Reading the interface between a nanobody and a bacterial toxin

The surface this binder covers is made of a short strand, the loop leading into it, and a helix near the end of the target's chain. The target is the toxin component of a bacterial toxin-antitoxin system, and the binder is a nanobody with three variable loops, CDR1 to CDR3. The structures and binding verdicts here are all predictions from modeled interfaces, and nothing has been measured.

The target sequence: MEFEFDSNKSAINKTKHGIDFIEAQKLWTDVNRIEISARTEDEARFLVIAKIADKHWSGVITYRNDKIRIISVRRSRNEEVKIYES

The starting binder: EVQLVESGGGLVQAGGSLRLSCAASGFTASIIARTWYRQAPGKEREWVAAITSGGSIDYADSVKGRFTISRDNSKNTVYLQMNSLKPEDTAVYYCNVITRSPGLGRKLYWGQGTQVTVSS

In silico complex, binder last:
């Protein structure tokens, strides 16, 4: 499993949400992670909801050339936690 | 290409009944849950009813006793029978499906929705 991301966006994400895109890769160690596709025109985007320790995180990603491109990551909203736990 | 298509919505008078259908096609991974949600204008999307692959069924308190979820696995379709409809049941109704693939986690898919309007 290979990841890619914009390093400037990763640093901004750490400041804003408390997690950078290196740490966010731990979401893919959660075997119960849930991926939700979004309707998009040219490039499909997905919301991944997963746990790191006891915290739920939601990441926006796309797939490029067999790599996972991480676009943003934040704490999960209440409705997203409910989807993950259902 | 996976698809979820809701149908059966419409306009009905209070006290009436409607049966919604959600047909699933193009799925290769195991479907583990099928769920109905609804969203009224200006409100958040609300969970309504669910049925798991093992046959477990649950309902929101607001619809319990009036709505019945069921499935026909031969048609890959889930149904929502809605009886004793109230104006408060007016919403766009969405189905979703959760799949599981070993090693890849779960995926959730949404349908486009079908409008239900209950007039007083």
């Amino acid at each position: 499993m290979e990841f890619e991301f914009d390093s400037n966006k990763s640093a901004i994400n750490k400041t804003k949400h408390g997690i950078d895109f290196i740490e966010a890769q731990k979401l893919w160690t959660d075997v119960n992670r849930i991926e939700i596709s979004a309707r998009t025109e040219d490039e499909a985007r997905f919301l991944v909801i997963a746990k790191i320790a006891d915290k739920h995180w939601s990441g926006v990603i796309t797939y490029r050339n067999d790599k996972i491109r991480i676009i943003s990551v934040r704490r999960s909203r209440n409705e997203e936690v409910k989807i993950y736990e259902s | 290409e996976v698809q979820l298509v809701e149908s059966g919505g419409g306009l009905v008078q209070a006290g009436g009944s409607l049966r919604l259908s959600c047909a699933a096609s193009g799925f290769t991974a195991s479907i583990i849950a099928r769920t109905w949600y609804r969203q009224a204008p200006g409100k958040e999307r609300e969970w309504v009813a669910a049925i798991t692959s093992g046959g477990s069924i649950d309902y929101a308190d607001s619809v319990k006793g009036r709505f019945t979820i069921s499935r026909d696995n031969s048609k890959n379709t889930v149904y929502l029978q809605m009886n004793s409809l109230k104006p408060e049941d007016t919403a766009v109704y969405y189905c979703n499906v959760i799949t599981r693939s070993p090693g890849l986690g779960r995926k959730l898919y949404w349908g486009q929705g079908t409008q239900v309007t209950v007039s007083s």

Residues are numbered sequentially along each chain, with no antibody numbering scheme. At the start, CDR3 makes the contacts. Binder Arg106 and Leu108 pair backbone to backbone with the target strand, binder Ile98 and Lys107 rest on target Ile34 and Glu35 respectively, and binder Arg100 hydrogen bonds to target Asn32. Each step makes one or more replacements in the binder and is compared with the parent sequence, the best design so far.

Weaker or stronger: the binder with isoleucine 32 to threonine, in CDR1? Prediction: stronger. Neither side chain keeps a steady hold on the target, so the contacts do not explain the gain. Thr32 enters the parent sequence.

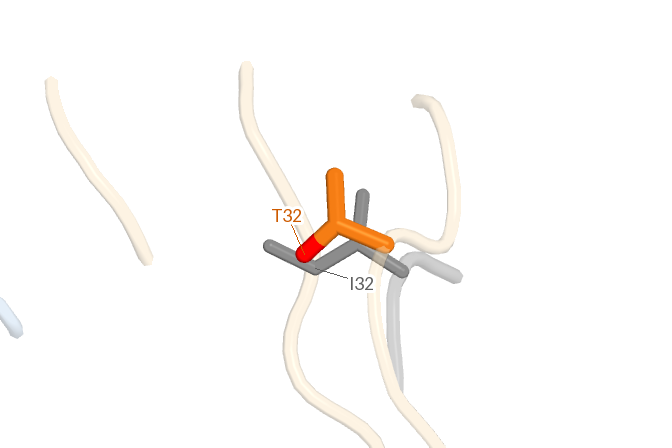
Isoleucine 32 to threonine, with the old side chain gray and the new one orange; target residues, blue in these close-ups, are too distant to appear here. Here and below, any dashes link polar atoms that lie close in one sampled model; a bond that most other predictions lack is treated as absent in the text.

Does the variant with arginine 106 to glutamate, in CDR3, bind more tightly than the parent sequence? Prediction: no, far more weakly. Besides pairing with the backbone of target Arg33 and Glu35, the arginine lies against target Ile34 and hydrogen bonds to the backbone of target Asn32 and Tyr84. Glutamate yields no reliable bound structure, plausibly because it is shorter and cannot donate hydrogen bonds to backbone carbonyls.

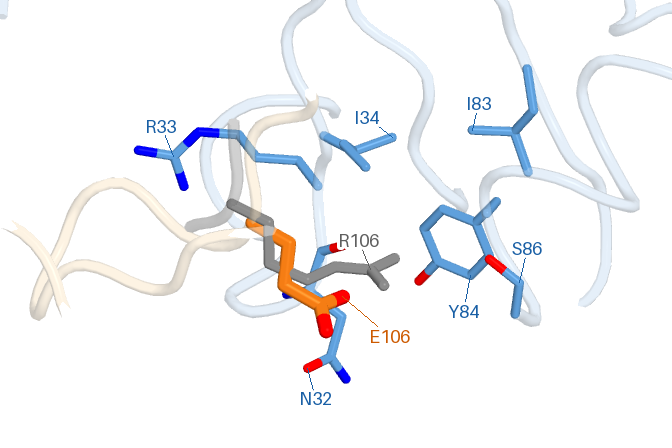
Arginine 106 to glutamate, laid onto the parent's pose, near target Asn32, Ile34 and Tyr84.

Up, down or flat: what does leucine 108 to serine, in CDR3, do to binding? Prediction: flat. Serine still touches target Ile36 but gives up the leucine's contact with target Ile34 and its backbone bond to target Glu35. The binder shifts, losing bonds to the target's Val31 to Arg33 loop, while binder Thr32 reaches target Ser86 and binder Trp47 meets target Glu79. These gains may offset the losses. The parent keeps leucine.

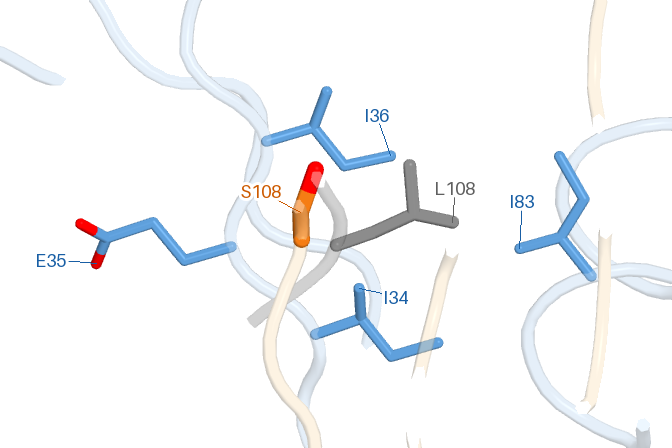
Leucine 108 to serine, with target Ile34, Glu35, Ile36 and Ile83.

How does glycine 105 to alanine, in CDR3, change affinity? Prediction: it probably falls. Glycine only grazes target Val31 and Arg33, whereas alanine presses against that arginine. Binder Trp47 and Leu108 gain contacts with the target helix, but binder Lys107 leaves target Glu35. Extra contact does not guarantee a better design, and glycine stays.

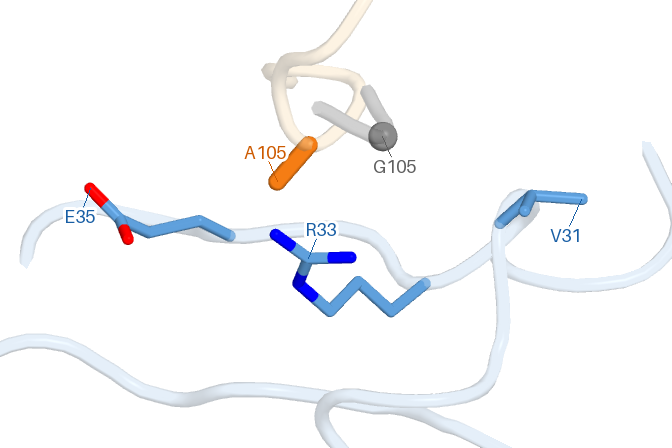
Glycine 105 to alanine, with target Val31, Arg33 and Glu35.

Is the binder weaker or stronger with arginine 106 to lysine? Prediction: much weaker. The charge is preserved, yet the model cannot place the binder with confidence. Lysine's single amino group presumably cannot bridge target Asn32 and Tyr84 as arginine's broad guanidinium group does.

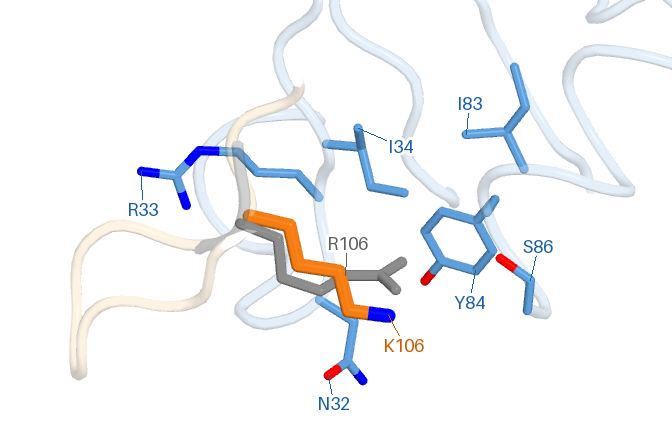
Arginine 106 to lysine, with target Asn32, Ile34 and Tyr84.

Does alanine 33 to arginine, in CDR1, give tighter binding than the parent sequence? Prediction: yes. Alanine has no lasting contact, while arginine reaches Ser86, the last residue of the target chain. Its length appears to give CDR1 a foothold, and binder Arg33 is carried forward.

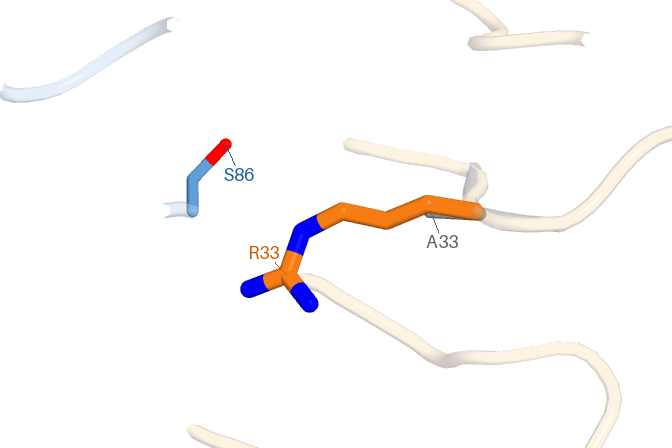
Alanine 33 to arginine, with target Ser86.

Does binding go up, go down or stay flat with leucine 104 to aspartate, in CDR3? Prediction: it stays flat. Both side chains merely brush target Arg33, and the new negative charge forms no salt bridge with it. Leucine remains.

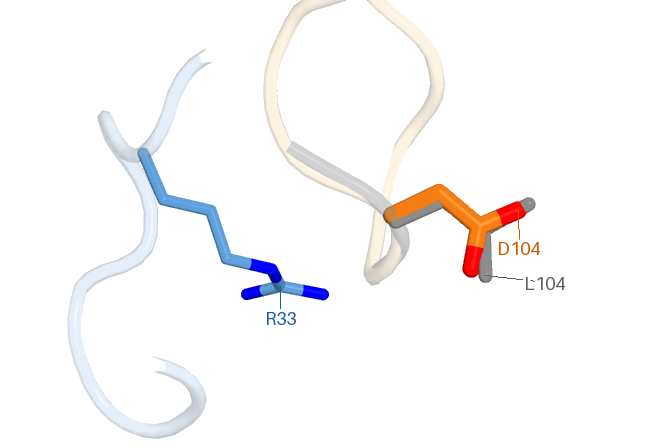
Leucine 104 to aspartate, with target Arg33.

What happens to affinity with leucine 108 to isoleucine? Prediction: it probably drops sharply. Both isomers touch target Ile34 and Ile36 and keep the backbone bond to target Glu35, so the contacts offer no explanation. One possibility is that branching next to the backbone fits poorly here, a problem serine would not have.

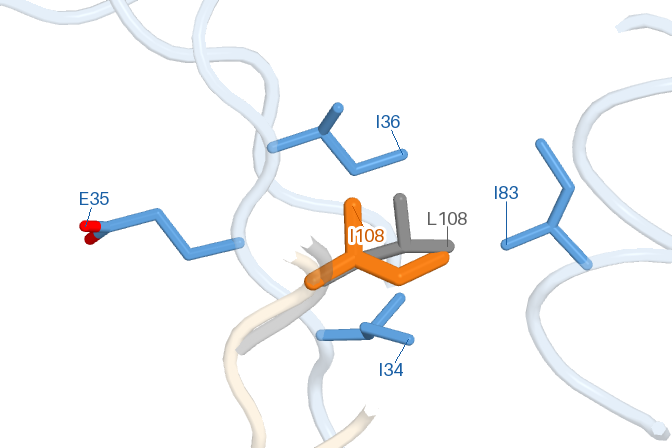
Leucine 108 to isoleucine, with target Ile34, Glu35, Ile36 and Ile83.

Weaker or stronger: the binder with arginine 33 to leucine? Prediction: far weaker. Leucine hardly reaches target Ser86, where arginine sits snugly. Taken with the alanine comparison, this suggests that the site favors a long side chain with a polar tip.

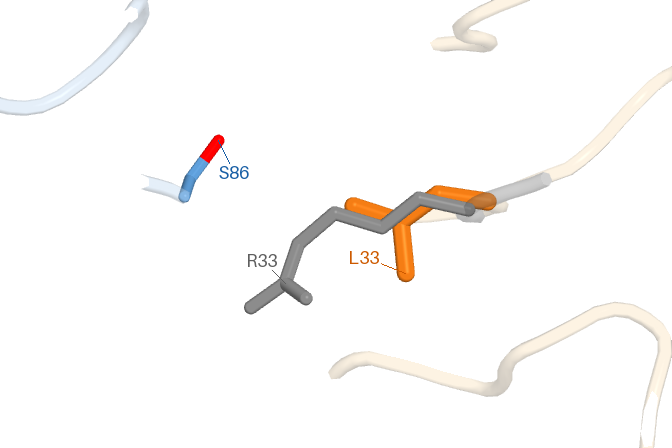
Arginine 33 to leucine, with target Ser86.

Does the variant with arginine 106 to isoleucine bind more tightly than its parent? Prediction: no, it binds far less well. No dependable complex emerges. Isoleucine could in principle pack against target Ile34, but its side chain offers no hydrogen bonds to target Asn32 or Tyr84.

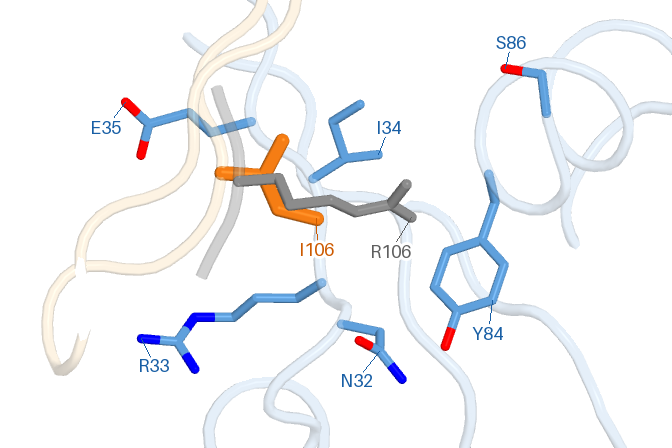
Arginine 106 to isoleucine, laid onto the parent's pose, near target Asn32, Ile34 and Tyr84.

Up, down or flat: serine 30 to proline in CDR1, together with isoleucine 98 to leucine and glycine 105 to methionine in CDR3? Prediction: up. Binder position 30 stays clear of the target, Leu98 takes over the contact with target Ile34, and Met105 lies across target Arg33 and Glu35, a surface glycine leaves largely bare.

Elsewhere, binder Arg33 gains a hydrogen bond to the backbone of target Ile83. In the binder's framework, Arg45 forms a salt bridge with target Glu79 and Trp47 settles against target Lys82. Binder Lys107 lets go of target Glu35, and binder Leu108 of target Ile34. No single replacement can claim the gain, and all three enter the parent sequence.

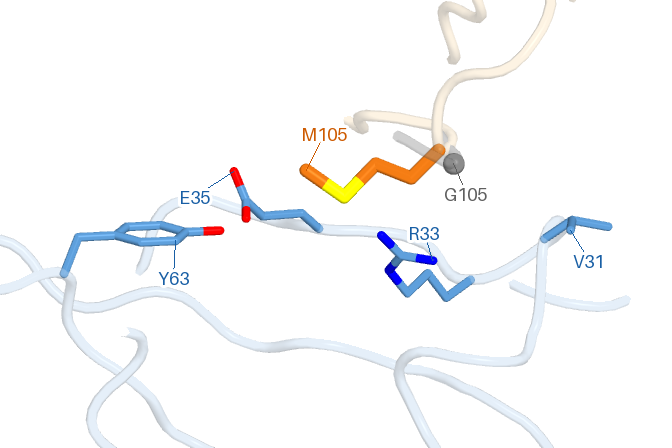
Glycine 105 to methionine, with target Val31, Arg33, Glu35 and Tyr63.

How does leucine 104 to isoleucine change affinity? Prediction: it probably falls. Leucine now skims target Val31, and isoleucine skims both that residue and target Arg33. Such faint contacts do not account for the loss, and leucine stays.

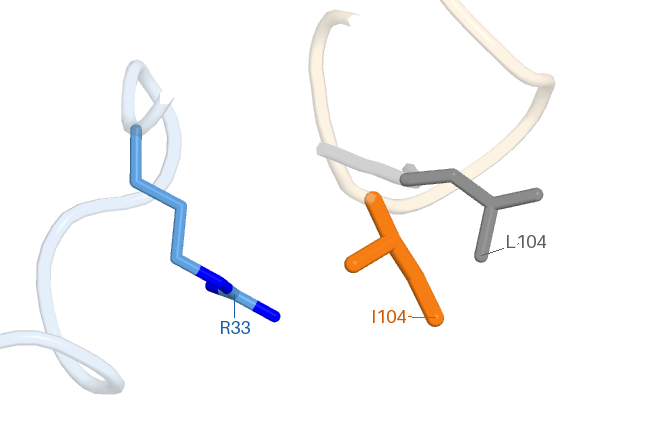
Leucine 104 to isoleucine, with target Arg33.

Is the binder weaker or stronger with arginine 106 to asparagine? Prediction: much weaker. Asparagine keeps the contact with target Ile34 and the pairing with target Glu35, but it bonds to the backbone of target Val31 and Arg33 in place of Asn32 and Tyr84. Binder Arg100 loses its bond to target Val31, and a new salt bridge from binder Lys107 to target Glu35 does not compensate. Asparagine seems too short to tie the target's loop to its helix.

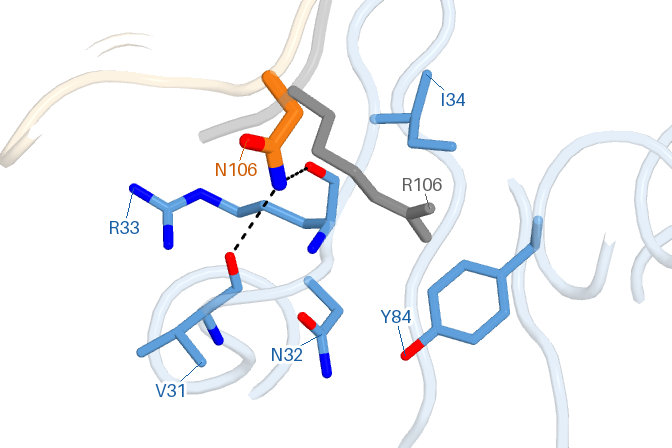
Arginine 106 to asparagine, with target Val31, Asn32, Arg33, Ile34 and Tyr84.

Does leucine 108 to valine tighten binding relative to the parent sequence? Prediction: no, binding is far weaker. Leucine by now lies against target Ile36 and Ile83, and with valine the binder finds no convincing placement. Valine shares isoleucine's early branch, which supports the idea that shape matters more here than hydrophobicity alone.

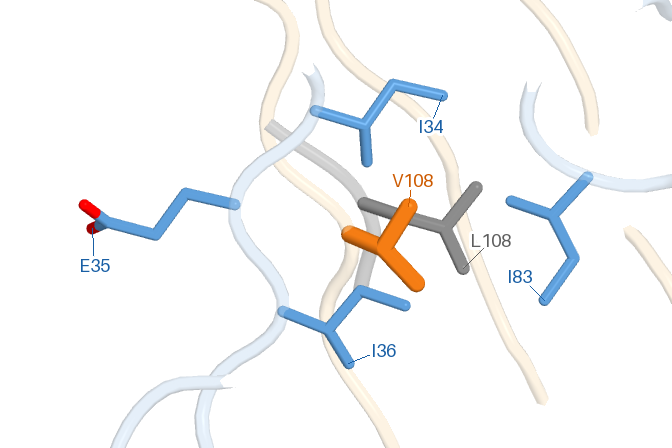
Leucine 108 to valine, with target Ile34, Glu35, Ile36 and Ile83.

Which way does binding move with leucine 98 to tyrosine: up, down or flat? Prediction: far down. Leucine rests on target Ile34, while the tyrosine variant has no trustworthy pose. The ring may be too bulky for a spot that accommodates leucine or isoleucine.

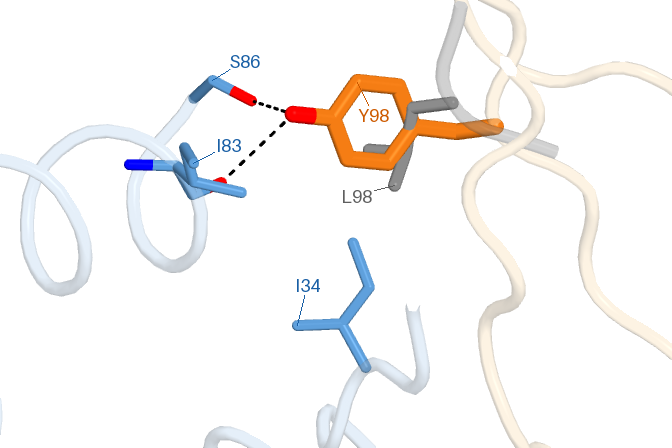
Leucine 98 to tyrosine, with target Ile34, Ile83 and Ser86.

What does arginine 100 to tyrosine, in CDR3, do to affinity? Prediction: it probably lowers it greatly. Arginine hydrogen bonds to target Asn32 and the backbone of target Val31, and tyrosine holds on to neither. Binder Arg33 also trades its bond to target Ile83 for one to Ser86, and binder Lys107 returns to target Glu35. A rigid ring with one hydroxyl seems a poor substitute for a flexible hydrogen bond donor.

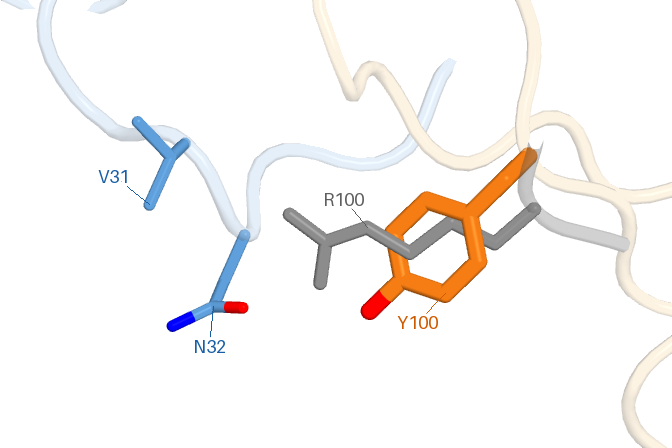
Arginine 100 to tyrosine, with target Val31 and Asn32.

Weaker or stronger: arginine 33 to alanine, leucine 98 to isoleucine and methionine 105 to glycine, all returning to the starting residues? Prediction: far weaker. Alanine loses hold of target Ile83 and Ser86, and glycine uncovers target Arg33 and Glu35, though isoleucine still touches target Ile34. Binder Leu108 regains target Ile34, but the framework contacts with target Glu79 and Lys82 disappear. The loss agrees with the earlier result for binder Arg33, although it cannot be divided among the three replacements.

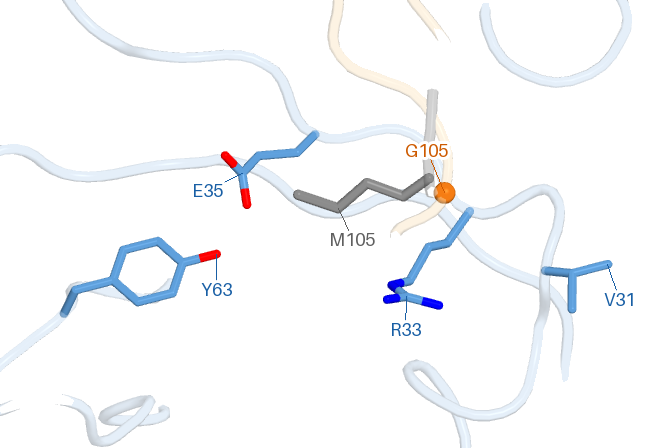
Methionine 105 to glycine, with target Val31, Arg33, Glu35 and Tyr63.

Does the binder hold more tightly with arginine 100 to tryptophan, arginine 106 to leucine and leucine 108 to glutamate? Prediction: no, far more weakly. The model settles on no credible complex. Both arginines that bond to the target loop are gone, and a charge replaces the leucine that faces target Ile36 and Ile83. Any of these could contribute.

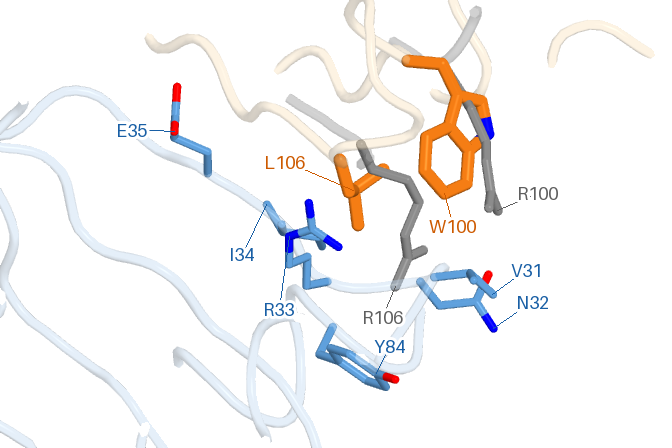
Arginine 106 to leucine and arginine 100 to tryptophan, laid onto the parent's pose, near target Val31, Asn32, Ile34 and Tyr84.

Up, down or flat: how does arginine 100 to glutamate affect binding? Prediction: steeply down. Like tyrosine, glutamate makes no stable contact, and the bonds to target Val31 and Asn32 vanish. This fits a need for arginine's reach and donor groups.

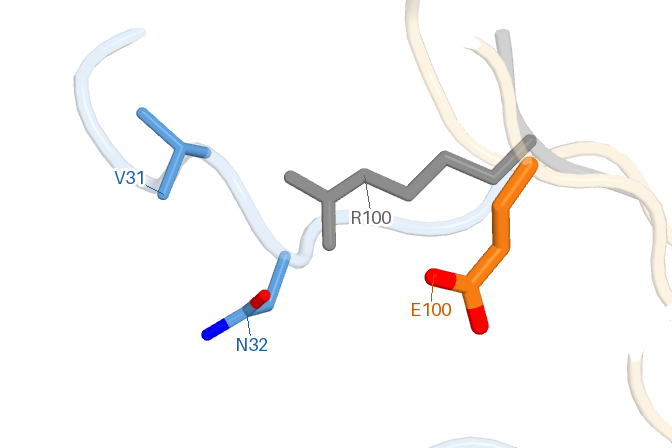
Arginine 100 to glutamate, with target Val31 and Asn32.

The best design overall carries Pro30, Thr32, Arg33, Leu98 and Met105. It is predicted to bind far better than the starting binder, and its interface is modeled with confidence.

Its sequence: EVQLVESGGGLVQAGGSLRLSCAASGFTAPITRRTWYRQAPGKEREWVAAITSGGSIDYADSVKGRFTISRDNSKNTVYLQMNSLKPEDTAVYYCNVLTRSPGLMRKLYWGQGTQVTVSS

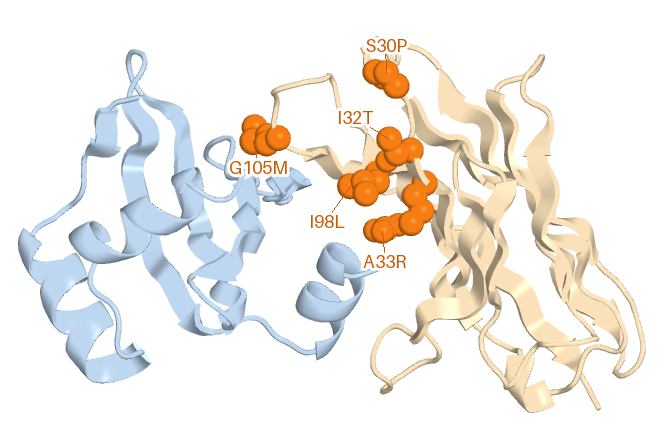
The whole final complex, with the target pale blue, the binder pale orange and the side chains that differ from the start as orange spheres.

What, then, does this target want? The predictions favor a CDR3 that pairs with the target backbone at Arg33 and Glu35, flanked by long hydrogen bond donors. These are binder Arg106 for target Asn32 and Tyr84, binder Arg100 for target Val31 and Asn32, and, from CDR1, binder Arg33 for target Ile83 and Ser86. They favor an aliphatic side chain at binder position 98 against target Ile34, and leucine at binder position 108 against target Ile36 and Ile83, though serine is tolerated with a shifted pose.

Binder Thr32 helps for reasons the contacts do not show, while Pro30, Leu98 and Met105 are supported only as a group. In the framework, binder Arg45, Trp47 and Gln112 meet target Glu79, Lys82 and Arg39 respectively, though none is tested by replacement. The predictions argue against tyrosine at binder position 98, isoleucine at 104, alanine at 105, and isoleucine or valine at 108. Above all, they argue against giving up the binder's arginines at 33, 100 and 106, where even the like-charged lysine at 106 is no substitute.